A minibinder against phosphinothricin acetyltransferase

An arginine stood out from a helix of the target, bacterial phosphinothricin acetyltransferase, offering a positive charge at the end of a long, flexible side chain. The starting binder was a 70-residue protein with four strands and a helix. All structures and binding outcomes described here were computed, and none was measured at the bench.

Target sequence: MPAPLIRPATVSDFPAIAALTNHFIANTTIHFGTTPVTADELTAAWLQSRDTYPQLVAELDGRFAGFAKAYRWREREAYAKTAEVGIYILLDLHRRGVGRALYSALLDDCRTRGFHTAIGGIALPNEPSIRLHEKLGFTHIGTFRECGYKHGAWRDVAFYQMMLG

Starting binder: MSKLLLKEAETTSGKYELFVFKVTDGDKIYYLLKIIDLTGSEYDAEKYEFETEEDALAEFKRKKEELEKE

The binder's first strand paired with the target's N-terminal segment, its sheet lay across the target helix bearing Arg100, Ser104 and Asp108, and one loop reached the target's Met163. Each design changed the binder, starting from the best design so far.

Design 1. In silico, histidine in place of Phe19 and leucine in place of Ile36 lowered affinity. Phe19 had packed against the target's Arg100 and Ala101, whereas histidine kept only Ala101, and Leu36 merely grazed the target. The smaller, more polar ring may have covered the helix less well, though neither change was tried alone.

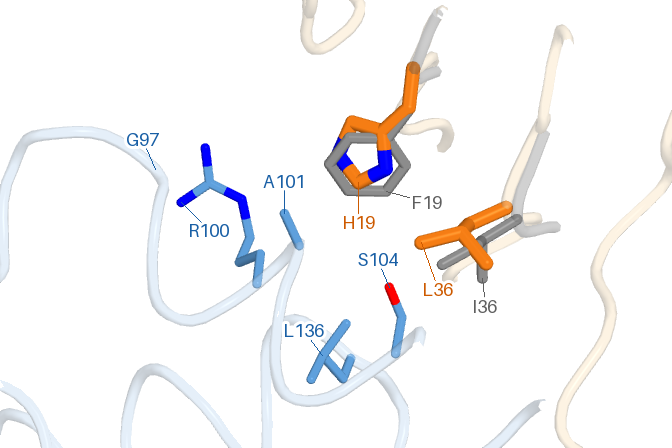
Histidine in place of Phe19 and leucine in place of Ile36 near the target's Arg100, Ala101, Ser104 and Leu136, with old side chains gray, new ones orange and target residues blue. In every panel, a dashed line is a polar contact in that particular model; some don't hold up in repeat predictions, and the text doesn't count them.

Design 2. Carrying leucine in place of Lys47, the binder was predicted to bind far more weakly. This fourth-strand lysine had formed a salt bridge with the target's Asp108, and without it no reliable complex emerged. The aspartate probably needed a charged partner there.

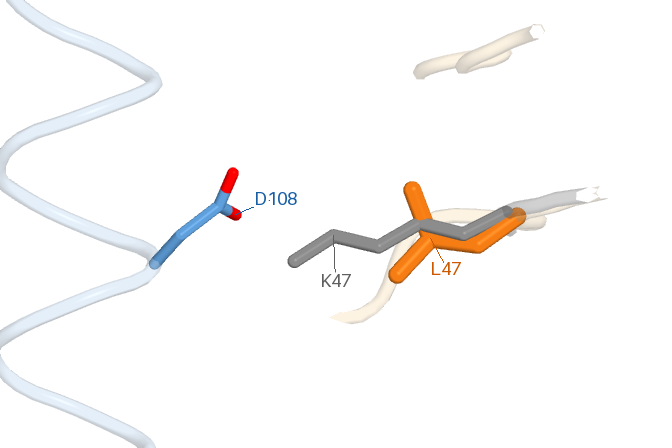
Leucine in place of Lys47, overlaid on the earlier pose beside the target's Asp108.

Design 3. Arginine in place of Leu4, with methionine in place of Leu38, was expected to weaken binding. Arg4 still lay against the target's Ala3 and Leu5 and added a hydrogen bond to the Ala3 backbone. In the loop, Met38 traded the target's Leu136 for Lys135. Losing that hydrophobic pairing may have hurt, but the contacts did not settle it.

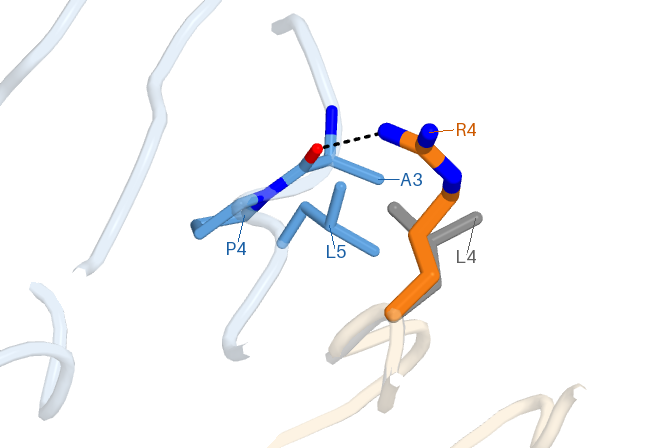
Arginine in place of Leu4 beside the target's Ala3, Pro4 and Leu5.

Design 4. My read on glutamine in place of Glu17 was a large predicted loss of affinity. From the second strand, the glutamate had packed against the target's Arg100 and formed a salt bridge with it. Glutamine kept the shape without the charge and yielded no dependable model of the complex, suggesting that the charge mattered.

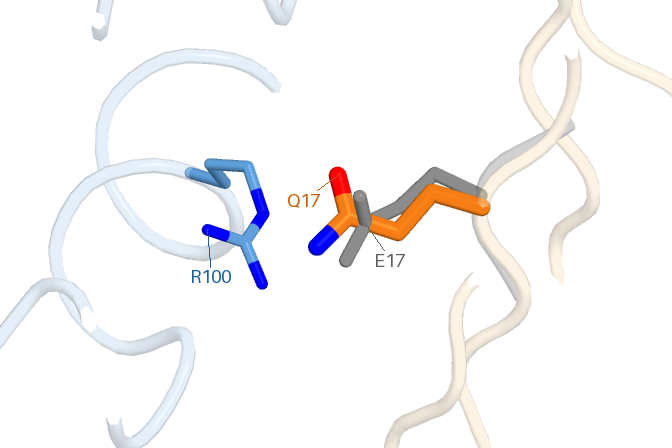
Glutamine in place of Glu17, overlaid on the earlier pose beside the target's Arg100.

Design 5. Next to the best design so far, the variant with aspartate in place of Glu17 was predicted to bind better. Both the packing and the salt bridge with the target's Arg100 survived. The contacts did not explain the gain, although a shorter acid may lose less freedom on binding. Asp17 was carried forward.

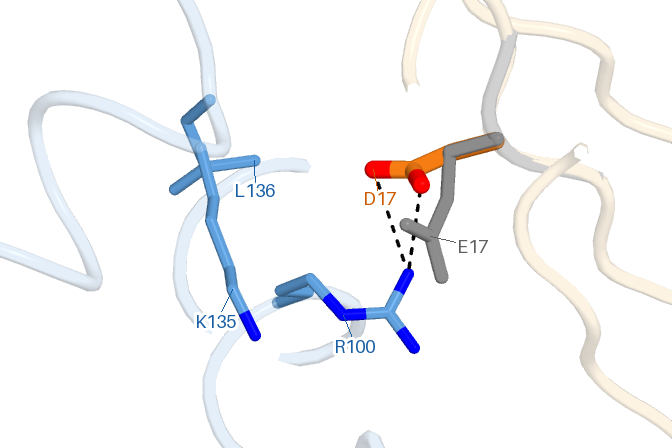
Aspartate in place of Glu17 near the target's Arg100, Lys135 and Leu136.

Design 6. With glutamate in place of Leu38, phenylalanine in place of Ser41 and lysine in place of Ala45, predicted binding fell sharply. No convincing pose remained, so I could only speculate. Glutamate put a charge where leucine had met the target's Leu136, phenylalanine added bulk near its Met163, and lysine could have approached its like-charged Arg111.

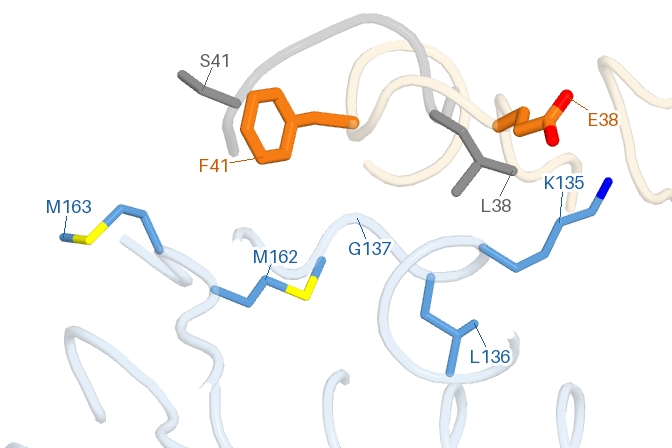
Glutamate in place of Leu38 and phenylalanine in place of Ser41 near the target's Leu136, Gly137 and Met163.

Design 7. In silico, methionine in place of Leu4, leucine in place of Glu8 and asparagine in place of Lys47 greatly lowered affinity. Met4 kept the leucine's contacts. Leu8 touched the target's Arg100 but could not replace the salt bridge, and Asn47 lost hold of the target's Asp108. Removing two ion pairs was the likeliest cause.

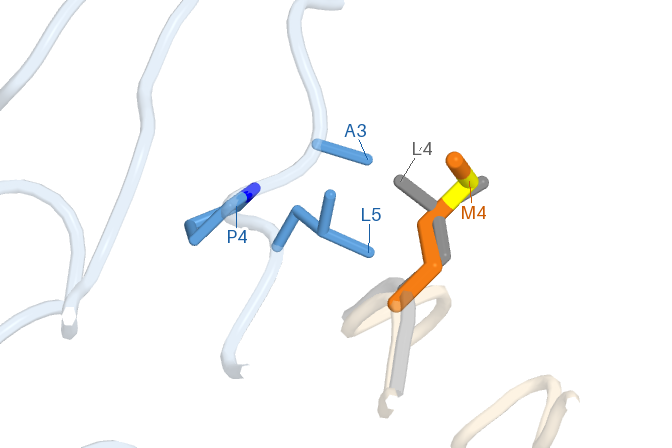
Methionine in place of Leu4 beside the target's Ala3, Pro4 and Leu5.

Design 8. Carrying phenylalanine in place of Tyr43, the binder was impaired in predicted binding. This loop residue packed against the target's Leu107, Asp108, Met162 and Leu164, with its backbone bonded to Met163. Phenylalanine preserved all that but lost the hydroxyl's hydrogen bonds to the target's Asp108 and Ser104 backbone, which seemed to have helped in this setting.

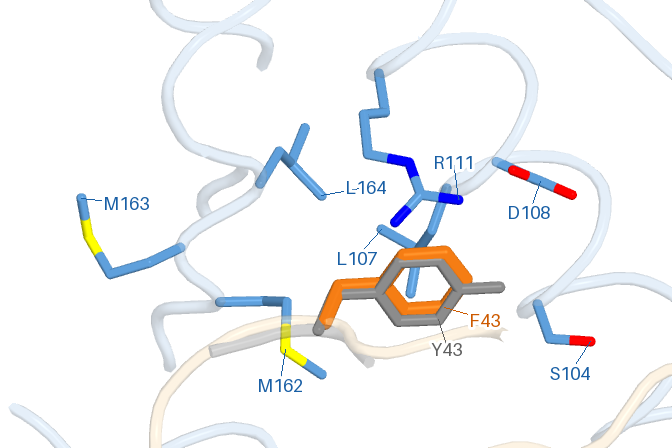
Phenylalanine in place of Tyr43 among the target's Ser104, Leu107, Asp108, Met162 and Leu164.

Design 9. Tryptophan in place of Leu4, valine in place of Phe19 and methionine in place of Lys47 were expected to weaken binding severely. The binder could not be placed with any certainty. Losing the bridge to the target's Asp108 may have sufficed, as in design 2, leaving the effects of a bulkier residue 4 and a smaller residue 19 unknown.

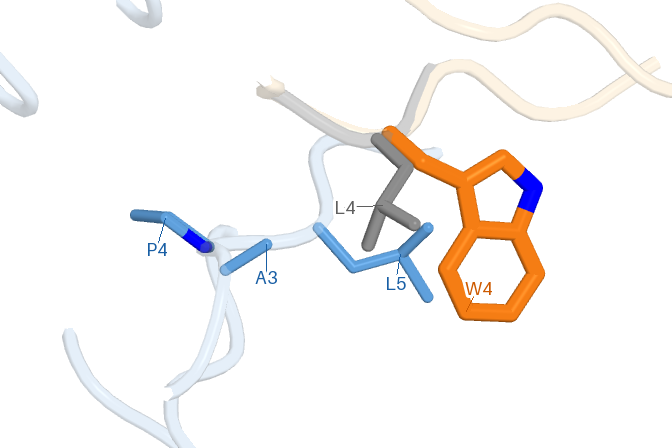
Tryptophan in place of Leu4, overlaid on the earlier pose beside the target's Ala3, Pro4 and Leu5.

Design 10. I read leucine in place of Lys3, with threonine in place of Glu42, as a probable gain in computed affinity. Leu3 kept the backbone hydrogen bond to the target's Ile6, and Thr42 still rested on its Met163. The binder's neighbouring Ser41 gained a backbone hydrogen bond to Met163, so the loop may have seated better. Both changes were kept, their separate effects unresolved.

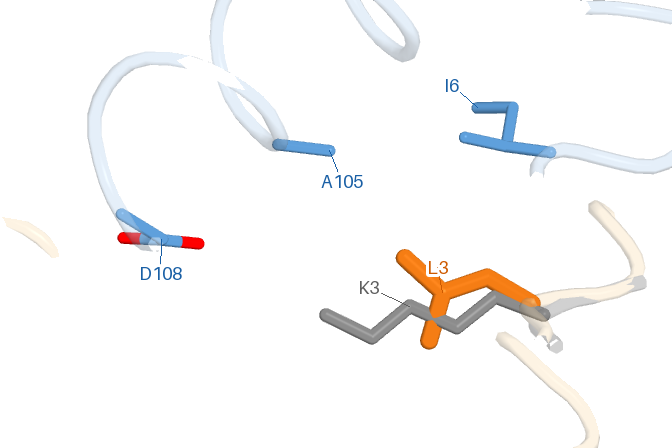
Leucine in place of Lys3 near the target's Ile6, Ala105 and Asp108.

Design 11. The variant with glutamate in place of Leu3, lysine in place of Phe21 and alanine in place of Lys34 was predicted to bind far worse than the best design so far. The binder shifted to another pose, where Lys21 paired with the target's Glu134 and Glu3 sat unfavourably near that same acid. Gone were the backbone bond to the target's Ile6, the ring against its Ala101 and the lysine's bonds to its Ser104 and Asp108. Any of these losses could have contributed.

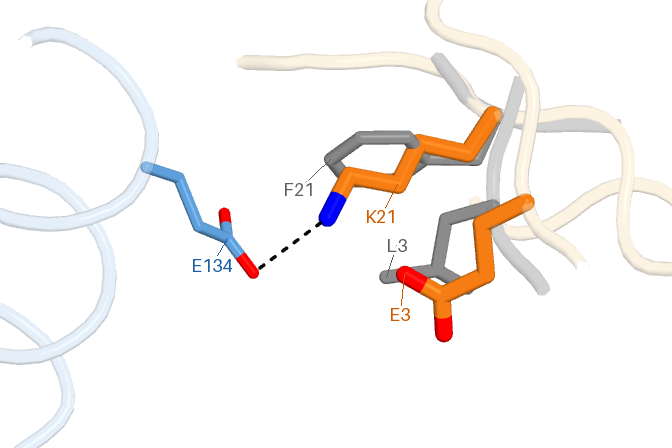
Glutamate in place of Leu3 and lysine in place of Phe21 near the target's Glu134, with the old binder overlaid on the new pose.

Design 12. With valine in place of Leu38 and phenylalanine in place of Tyr43, predicted binding stayed about level. Valine still reached the target's Leu136, while phenylalanine again kept the packing and lost the hydroxyl bonds. Either valine offset that loss or the hydroxyl mattered less in this background. Neither change was adopted here.

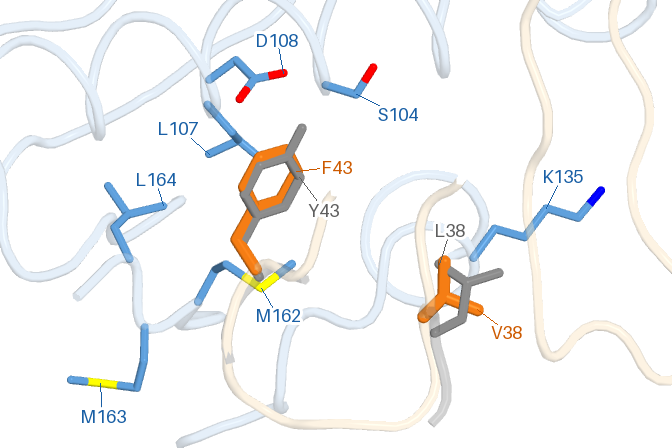
Valine in place of Leu38 and phenylalanine in place of Tyr43 near the target's Ser104, Asp108, Lys135 and Met162.

Design 13. In silico, valine in place of Ile36, valine in place of Leu38 and glycine in place of Ser41 raised affinity. The valines made much the same contacts as their predecessors. Gly41 bonded to the backbone of the target's Gly137 as well as Met163, and the binder's Tyr43 gained a hydrogen bond to the target's Ser104 side chain. Glycine's wider range of backbone angles may have let the loop nestle closer, though it was never tested alone. All three were carried forward.

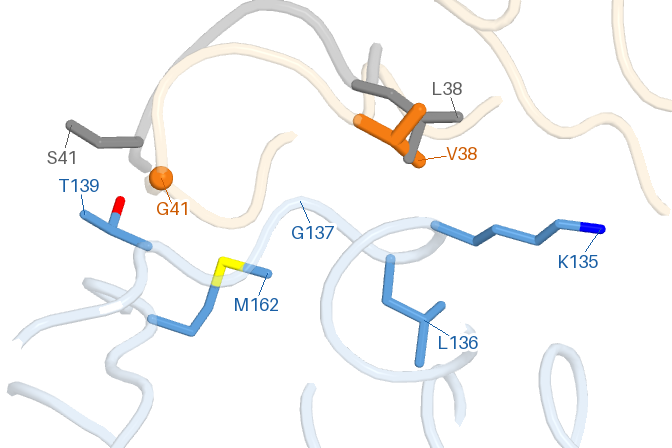
Glycine in place of Ser41 and valine in place of Leu38 near the target's Leu136, Gly137 and Met162.

Design 14. Carrying glutamate in place of Lys7, asparagine in place of Glu8 and isoleucine in place of Ala45, the binder was modelled as binding less well. Position 7 made no lasting contact either way, and Ile45 leaned on the target's Arg111. Asn8 hydrogen-bonded to the target's Arg100 and Arg96 backbone, probably a poor exchange for the glutamate's salt bridge to Arg100.

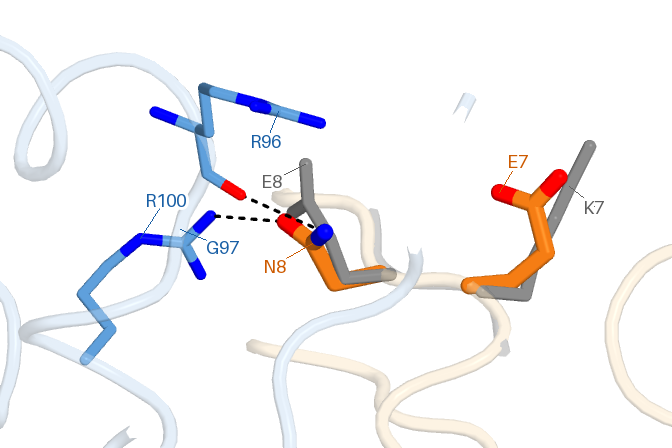
Asparagine in place of Glu8 and glutamate in place of Lys7 near the target's Arg96, Gly97 and Arg100.

Design 15. Phenylalanine in place of Tyr43, isoleucine in place of Ala45 and lysine in place of Arg62 were expected to leave binding roughly as it was. Position 62, on the binder's helix, had no stable target contact, and Ile45 only brushed the target's Asp108 and Arg111. Binder residues 43 and 34 both lost their hydrogen bonds to the target's Ser104, apparently at little net cost.

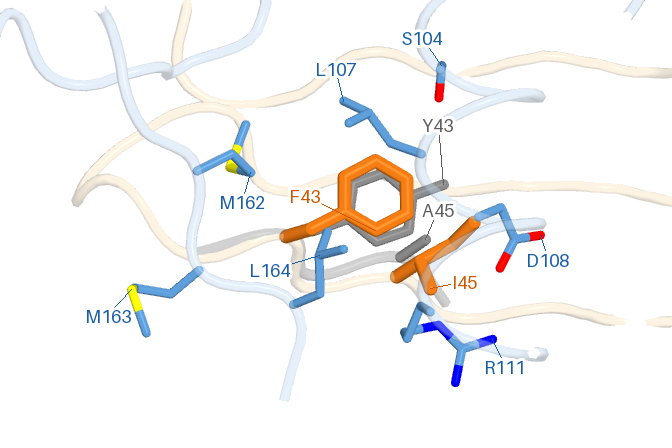
Phenylalanine in place of Tyr43 and isoleucine in place of Ala45 near the target's Ser104, Asp108 and Arg111.

Design 16. My read on phenylalanine in place of Tyr43 and isoleucine in place of Ala45 was probably no real difference in predicted affinity. The contacts matched design 15, implying that position 62 had contributed little. The ring's packing and the backbone bond to the target's Met163 persisted, and seemed to matter more than the hydroxyl. Neither change was kept.

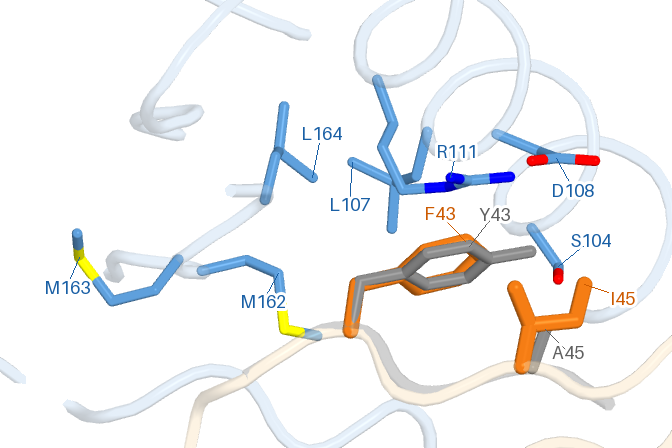
Phenylalanine in place of Tyr43 and isoleucine in place of Ala45 among the target's Leu107, Arg111, Met162 and Leu164.

The best overall was design 13, which combined Leu3, Asp17, Val36, Val38, Gly41 and Thr42. It was predicted to bind far better than the starting binder, with a confidently modelled interface.

Final binder: MSLLLLKEAETTSGKYDLFVFKVTDGDKIYYLLKIVDVTGGTYDAEKYEFETEEDALAEFKRKKEELEKE

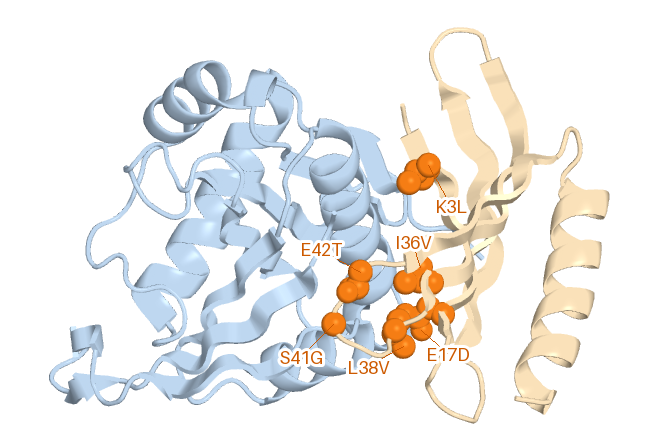
The final complex, with the target pale blue, the binder pale orange and side chains that differ from the start as orange spheres.

The predictions favoured a binder that matched both charges on the target helix. The target's Arg100 called for acids at binder positions 17 and 8, with aspartate preferred at 17, while its Asp108 called for lysine at 47. Neutralising 17 or 47 alone was severely penalised. The binder's Glu10 and Lys34 added salt bridges to the same pair, though their individual worth was not established.

Around those charges, the models favoured keeping phenylalanines at binder positions 19 and 21 over the target's Ala101, and backbone pairing from positions 3 and 5 to its Ile6 and Pro4. In the binder's loop they favoured a compact hydrophobe at 38 against the target's Leu136, glycine and threonine at 41 and 42 along its Met163, and an aromatic ring at 43 against its Leu107, Met162 and Leu164. Tyrosine was the safer ring, although phenylalanine was tolerated in later combinations. Designs that put polar residues at 19 or 21, or added charge and bulk to the loop, fared worse in prediction, but that evidence came only from combined changes.